Client: The target is a Secretin/TonB short N-terminal domain-containing protein from Sphingomonas sp. Leaf231.

Target sequence: MLHSAIWPIIAATWLMGAAPLSSRDAAAQIWQFDIPQQGAAGGIAAFSRQAMTVQLLAARDAVQGRRTNRLHGGYSVEAGLTKLLRGSGLRWLRTGPTTYSVVSVDKDHRQ

Starting nanobody, numbered sequentially: QVQLVESGGGLVQAGGSLRLSCAASGSTSSILKMGWYRQAPGKERELVAAINTGGDKTYYADSVKGRFTISRDNAKNTVYLQMNSLKPEDTAVYYCAAFENFPFGTYWGQGTQVTVSS

Backbone model:
Amino acid sequence: MLHSAIWPIIAATWLMGAAPLSSRDAAAQIWQFDIPQQGAAGGIAAFSRQAMTVQLLAARDAVQGRRTNRLHGGYSVEAGLTKLLRGSGLRWLRTGPTTYSVVSVDKDHRQ
Amino acid sequence: QVQLVESGGGLVQAGGSLRLSCAASGSTSSILKMGWYRQAPGKERELVAAINTGGDKTYYADSVKGRFTISRDNAKNTVYLQMNSLKPEDTAVYYCAAFENFPFGTYWGQGTQVTVSS
């Protein structure tokens, strides 16, 4: 199910290390990236290392066997994730002020 | 399967210094970055400083820049937070966090109290 999380200002996820949304908009912060095209596990890990304030969550089964794009230059987290994951079979969801989940595109949602 | 143990908290006068340590043990090869968070009573937990595994990138919250320094000893799987010029506003429980590659997620320590009196 592709639900954007409600606009939670305060959630358990926030207590697990998210910066307060009211102190800065983490989604607007620009980070510098230098990530080669590679297996998705490596690309997502590189993204997480370079966007220092952001937490990424992904299941091993979701990323296994997929590849992510090259990402070079300054991007917001959401713009960067979109470019990183384009065509990979993965997509992102914002699950807290600085927390994002990477999940597979639901291709088998049928009857 | 990562355990984090913080130490070095305590009571200190304003203007003083403390050094926090966070030793990581267990399956540490998948850790991408480590950091320090703090939570004061009645406030949200906030990121104070972070360092990646290679030690070549750091982050500091604006409120601590120039006063706090994060560093890493890879041989000991330990990160340190050197806190100088402490202010009463720095009073909080400080938590160590480690961010893992697979599964992607976060491990937290138990926290160490830092109290800065005027």
């Amino acid at each position: 199910m592709l639900h954007s999380a409600i606009w939670p200002i305060i959630a358990a996820t926030w207590l697990m290390g998210a910066a307060p949304l009211s102190s800065r908009d983490a989604a607007a912060q620009i980070w510098q990236f230098d990530i080669p095209q590679q297996g998705a596990a490596g690309g997502i890990a590189a993204f997480s290392r370079q966007a220092m304030t952001v937490q990424l969550l992904a299941a091993r089964d979701a990323v296994q066997g997929r590849r992510t794009n090259r990402l070079h230059g300054g991007y917001s987290v959401e713009a960067g994730l979109t470019k990183l994951l384009r065509g990979s079979g993965l997509r992102w969801l914002r699950t807290g002020p600085t927390t994002y989940s990477v999940v597979s595109v639901d291709k088998d949602h049928r009857q | 399967q990562v355990q984090l143990v913080e130490s070095g908290g305590g009571l200190v006068q304003a203007g003083g210094s403390l050094r926090l340590s966070c030793a990581a043990s267990g399956s540490t090869s998948s850790i991408l970055k480590m950091g320090w968070y703090r939570q004061a009573p009645g406030k949200e937990r906030e990121l104070v400083a972070a360092i990646n595994t290679g030690g070549d990138k750091t982050y500091y919250a604006d409120s601590v820049k120039g006063r706090f320094t994060i560093s890493r000893d890879n041989a000991k799987n330990t990160v340190y937070l050197q806190m100088n010029s402490l202010k009463p506003e720095d009073t909080a429980v400080y938590y160590c966090a480690a961010f893992e590659n697979f599964p992607f997620g976060t491990y937290w320590g138990q926290g160490t109290q830092v109290t800065v009196s005027s």

Consultant: Every structure here, and every gain or loss in binding, is a computed prediction that no measurement has confirmed.

Client: What does F104I do in the nanobody's CDR3?

Consultant: It is predicted to be tolerated, with no appreciable change. Neither version settles convincingly on the target, so there are no reliable contacts to compare. The starting sequence remains the working design.

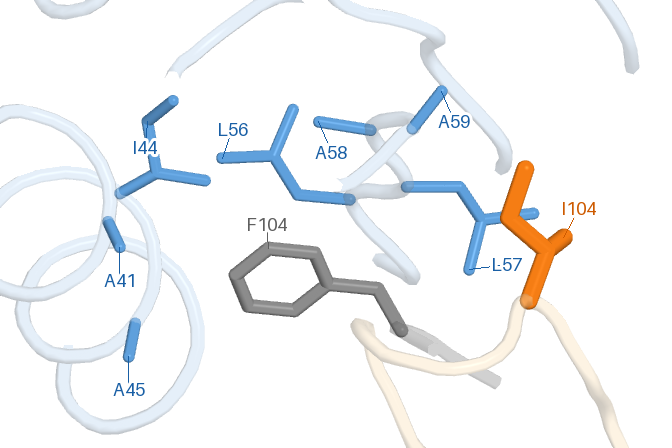
F104I near target I44, L57 and A58, with the old side chain gray, the new one orange and target residues blue. These views use one predicted model apiece and draw its polar contacts as dashes; the text counts only contacts that most of the models share.

Client: What about N52R + F102L?

Consultant: This mutant outperforms the start in silico and becomes the working design. A defined binding mode now emerges. In CDR2, R52 lies against target R49 and M52. In CDR3, L102 meets target A41 and R60, and its backbone hydrogen-bonds to R60. Both side chains offer flexible aliphatic surface, which may suit these partners, but neither substitution can take sole credit.

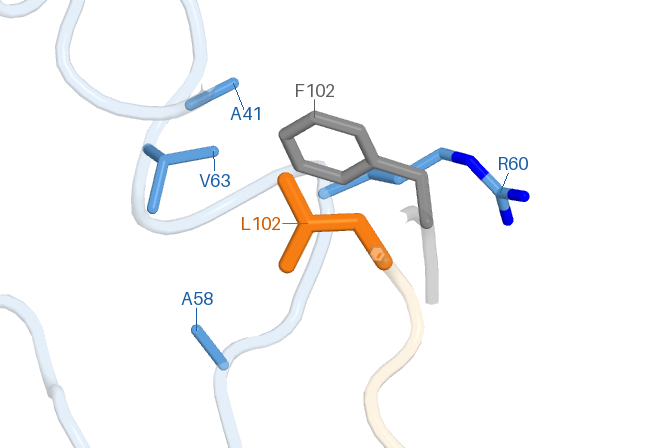
F102L with target A41, A58, R60 and V63.

Client: And N101G, in CDR3?

Consultant: It is predicted to be highly advantageous, and is carried forward. N101 only grazes target A45, and glycine makes no lasting contact. The gains appear in CDR2, where R52 hydrogen-bonds to the backbone of target R49 and K57 reaches target M52. Glycine may relieve crowding or allow a turn that seats the whole nanobody better.

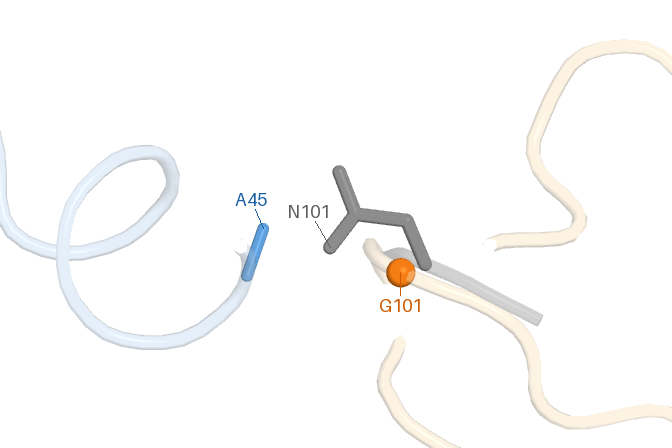
N101G beside target A45.

Client: How does I51L + F104V fare?

Consultant: It underperforms badly in silico, and its placement becomes uncertain. In the working design, I51 in CDR2 merely brushes target M52. F104, however, covers a hydrophobic patch of target A41, I44, A45, L57 and A58, and forms a main-chain hydrogen bond with A58. Valine is probably too small for that patch, though I51L may contribute.

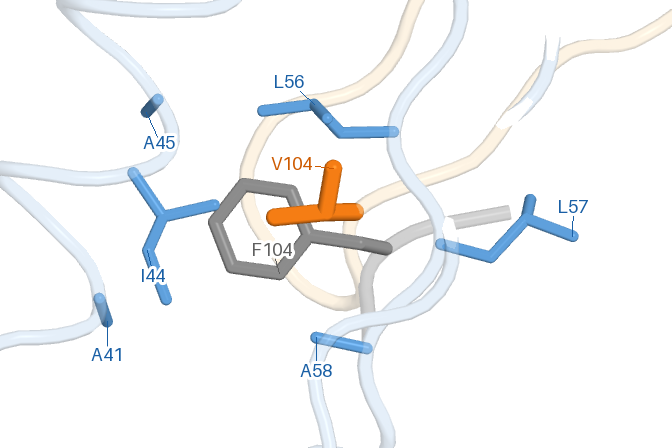
F104V with target A41, I44, A45, L57 and A58.

Client: What happens with R52D + Y59H in CDR2?

Consultant: The pair is predicted to be very damaging. Aspartate might seem a better neighbor for the positive target R49, but D52 loses arginine's packing and hydrogen bond there and only skims target M52. H59 keeps tyrosine's partners, target W31, M52 and T53, while T106 in CDR3 loses its hydrogen bond to target Q55. Reach may matter more than charge at position 52, although the two substitutions cannot be separated.

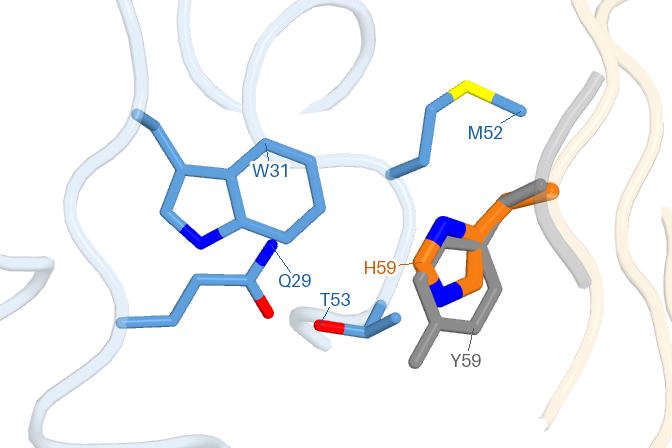
Y59H with target W31, M52 and T53.

Client: And L32D, in CDR1?

Consultant: This mutant falls far short of the working design in silico. L32 rests against A45 and R49 on a target helix, with its backbone hydrogen-bonded to R49. With aspartate, no dependable arrangement remains. The site likely wants nonpolar contact with alanine and the arginine stem, which a short, charged side chain supplies poorly.

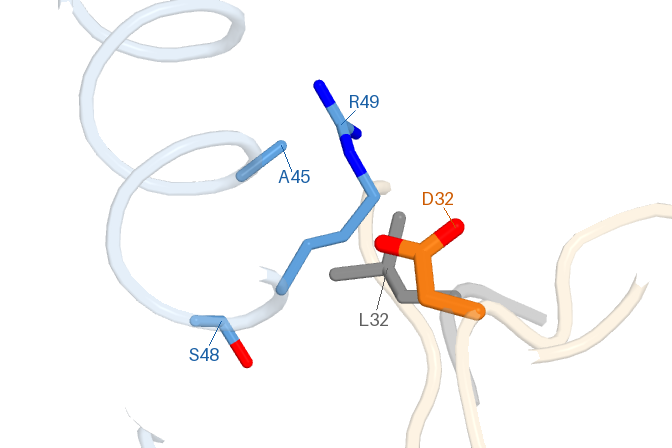
L32D with target A45, S48 and R49.

Client: What comes of K33Y + R52W?

Consultant: Heavy damage is predicted, with no clear binding mode left. K33 in CDR1 hydrogen-bonds to target S48 and to the backbone of target S48, A51, M52 and V54. Lysine's amine suits the exposed carbonyls where a helix ends, and tyrosine is unlikely to reproduce that network. Tryptophan also replaces R52's flexible chain with a rigid ring, so either could be responsible.

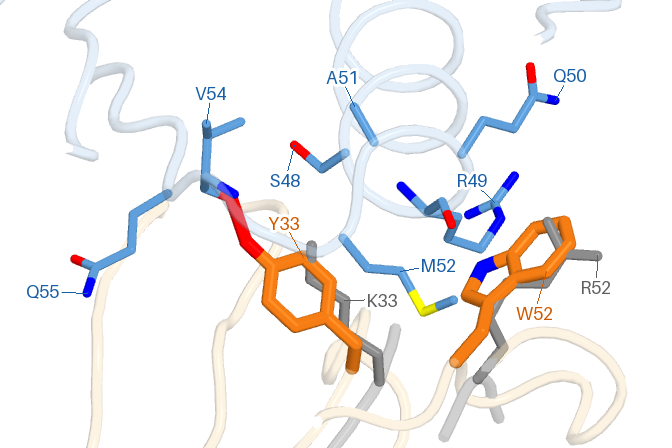
K33Y + R52W with target S48, R49, A51, M52 and V54.

Client: How about I51V + P103N?

Consultant: It underperforms by a wide margin in silico. V51, like isoleucine, hardly contacts target M52. P103 in CDR3 sits lightly by target A58 and R60, and asparagine adds a hydrogen bond to R60. But the nanobody shifts, losing K33's packing against target S48 and the hydrogen bonds from R52 to target R49 and F104 to target A58. Proline may hold the loop in shape, though V51 could also disturb it.

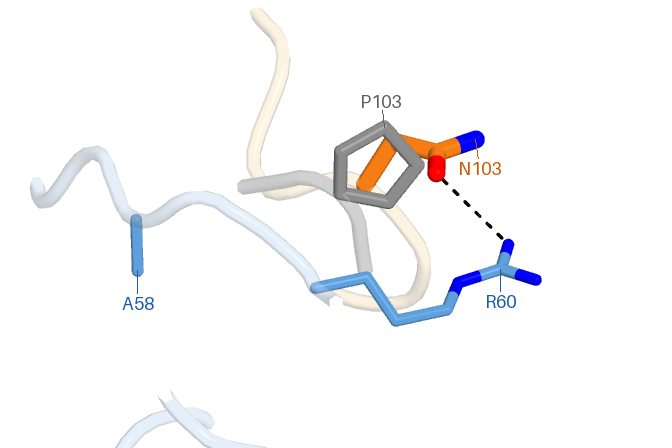
P103N with target A58 and R60.

Client: What does the nanobody's T53I do?

Consultant: This CDR2 substitution is predicted to be severely damaging. Both residues hydrogen-bond to target R49 through their backbone, yet R52 loses its bond to R49 and K57 leaves target M52. Extra bulk or the missing hydroxyl may reshape the loop, but the contacts at position 53 do not explain the drop.

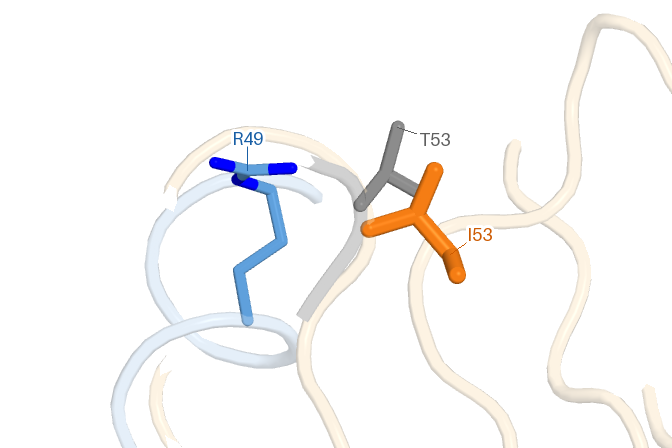
The nanobody's T53I beside target R49.

Client: And K57S + G105A?

Consultant: The mutant greatly underperforms in silico and cannot be placed with confidence. Serine lacks the long chain that K57 lays against target M52. G105 in CDR3 passes close to target L56 and L57, where even an added methyl might crowd the strand or strain the loop. Either change could account for the loss.

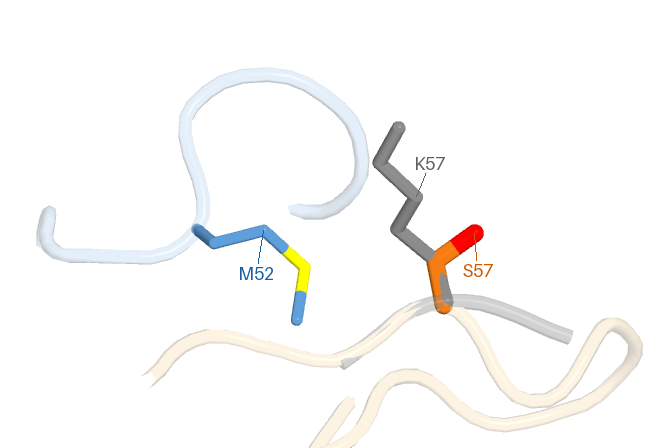
K57S near target M52, with the mutant laid onto the working design's pose.

Client: What about L32F + G105E?

Consultant: Together they are predicted to be highly damaging, and the docking becomes unreliable. Phenylalanine is nonpolar but may be too bulky for leucine's place against target A45 and R49. Glutamate, meanwhile, introduces a charge where glycine borders target L56 and L57.

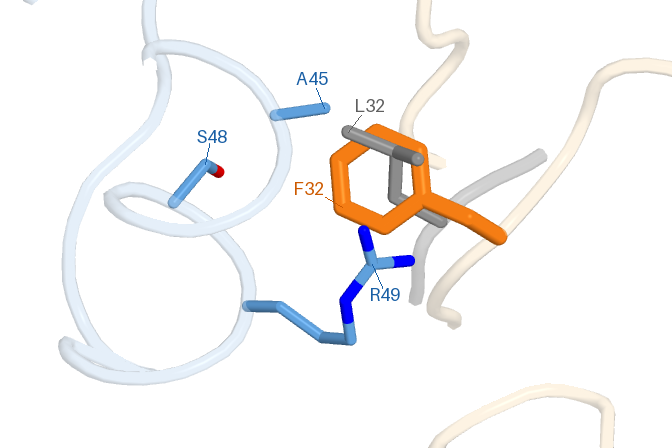
L32F with target A45, S48 and R49.

Client: How does I51V + F104L compare?

Consultant: In silico it underperforms markedly. V51 stays marginal at target M52. L104 keeps target I44, L57 and the main-chain bond with A58, and adds L56, but gives up A41 and A45. K33's packing against target S48 and R52's bond to target R49 also go. Phenylalanine seems to span helix and strand better than leucine, although I51V clouds the comparison.

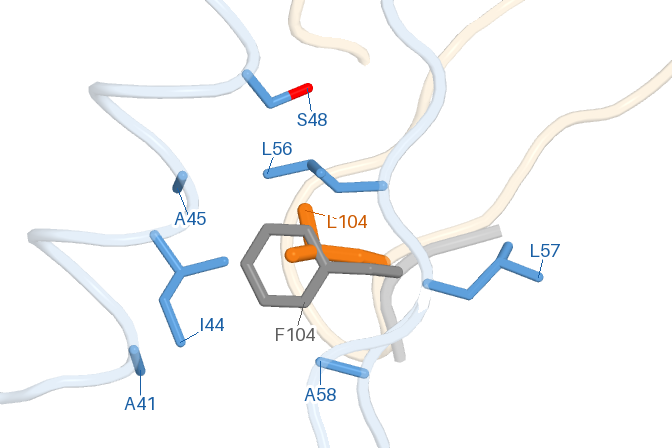
F104L with target A41, I44, A45, L56, L57 and A58.

Client: And L32I + G105E?

Consultant: The prediction is strongly damaging. I32 preserves leucine's contacts with target A45 and R49 and adds S48. E105 makes no persistent contact, and R52 loses its bond to target R49. Since position 32 looks intact, suspicion falls on the loss of glycine, but G105E never appears alone.

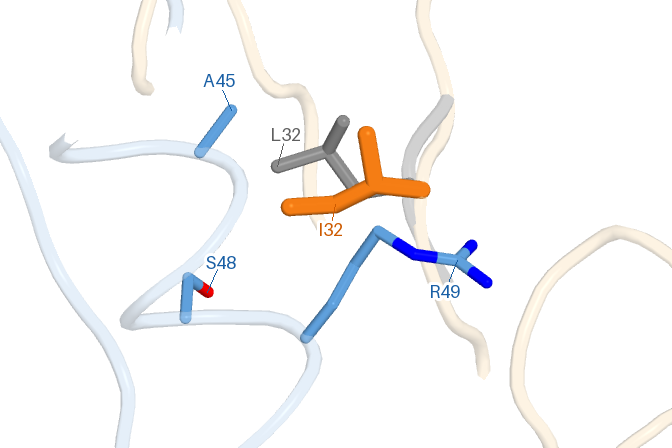
L32I with target A45, S48 and R49.

Client: What is the effect of D56G + Y59T in CDR2?

Consultant: This mutant underperforms sharply in silico, with no trustworthy fit. D56 has only a glancing contact with target R49, whereas Y59 spreads across target W31, M52 and T53. Threonine probably cannot cover that surface, though removing a negative charge near R49 could also hurt.

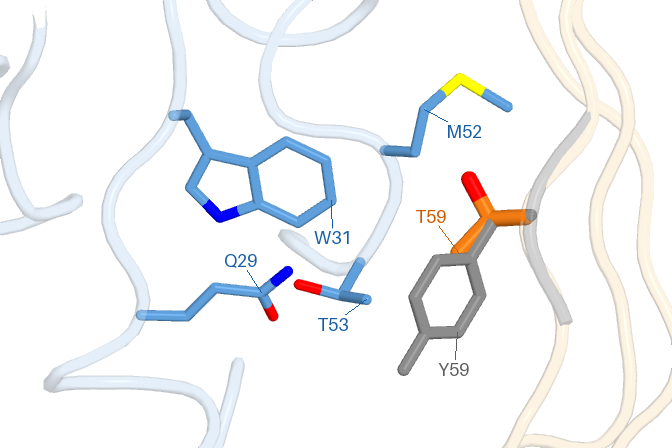
Y59T near target W31, M52 and T53, with the mutant laid onto the working design's pose.

Client: How about R52V + F104R?

Consultant: It is predicted to be very damaging. V52 retains target M52 but loses R49. R104 leaves the hydrophobic patch and only brushes target L57, as might be expected of a charged group. L102 picks up target A58, but K33 loses its packing and a hydrogen bond at target S48. Both substitutions plausibly contribute.

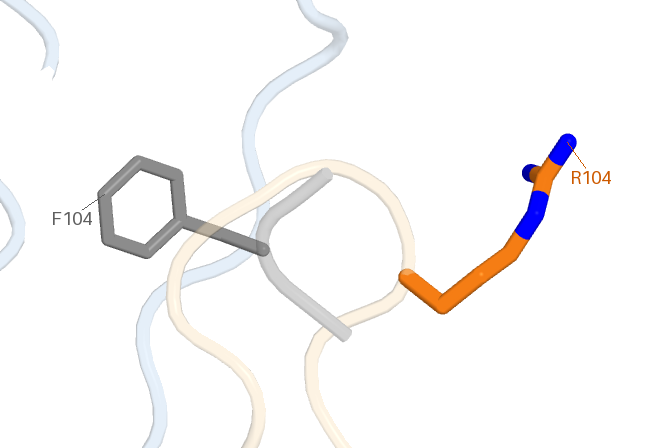
F104R with the old binder laid onto the new pose, and no target residue close enough to draw.

Client: And G54D + E100S?

Consultant: This mutant outperforms the working design in silico and replaces it. G54 in CDR2 has no stable contact, whereas D54 lies against target R49 and forms a salt bridge with it. Neither glutamate nor serine at CDR3 position 100 engages the target steadily. L102 gains target V63, while R52's hydrogen bond to target R49 disappears, so that bond seems dispensable. The salt bridge is the likeliest benefit, though E100S may help indirectly.

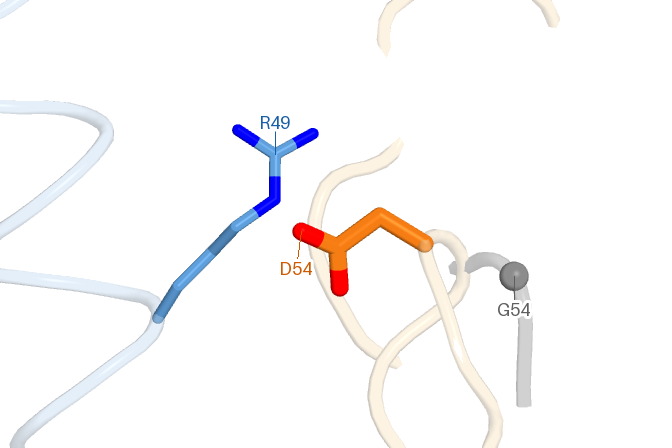
G54D beside target R49.

Client: Which design comes out best overall?

Consultant: That one, carrying N52R + G54D + E100S + N101G + F102L. It far outperforms the start in silico, and its interface is predicted with confidence.

Final sequence: QVQLVESGGGLVQAGGSLRLSCAASGSTSSILKMGWYRQAPGKERELVAAIRTDGDKTYYADSVKGRFTISRDNAKNTVYLQMNSLKPEDTAVYYCAAFSGLPFGTYWGQGTQVTVSS

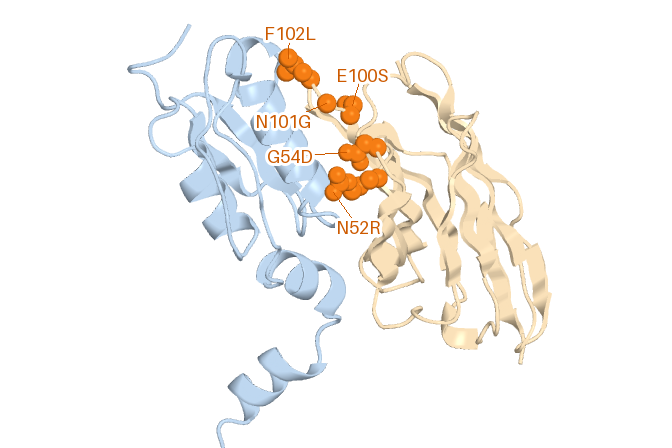
The final complex, with the target pale blue, the nanobody pale orange and side chains that differ from the start as orange spheres.

Client: So what does this target want from a binder?

Consultant: The predictions favor a large hydrophobic ring at binder position 104, spanning target A41, I44, A45, L57 and A58, with a main-chain bond to A58. Beside it, L102 covers target A41, R60 and V63, while F99 and T106 engage target Q55.

At the end of the target's helix, they favor a lysine at binder position 33 to bond with the backbone around S48 to V54. Target R49 takes an aliphatic side chain at 32, a long one at 52 and an acid at 54. Target M52 is surrounded by the binder's R52, K57 and aromatic Y59, and framework L47 meets target T53.

Loop shape also appears to count. The predictions favor glycine at binder position 101 and threonine at 53 and, less certainly, keeping I51, P103 and G105. They argue against aspartate at 32, isoleucine at 53, and smaller or charged residues at 104, and an acid near target R49 seems useful only in the right position. Most substitutions come in pairs, so the firmest single lessons are N101G, L32D and T53I.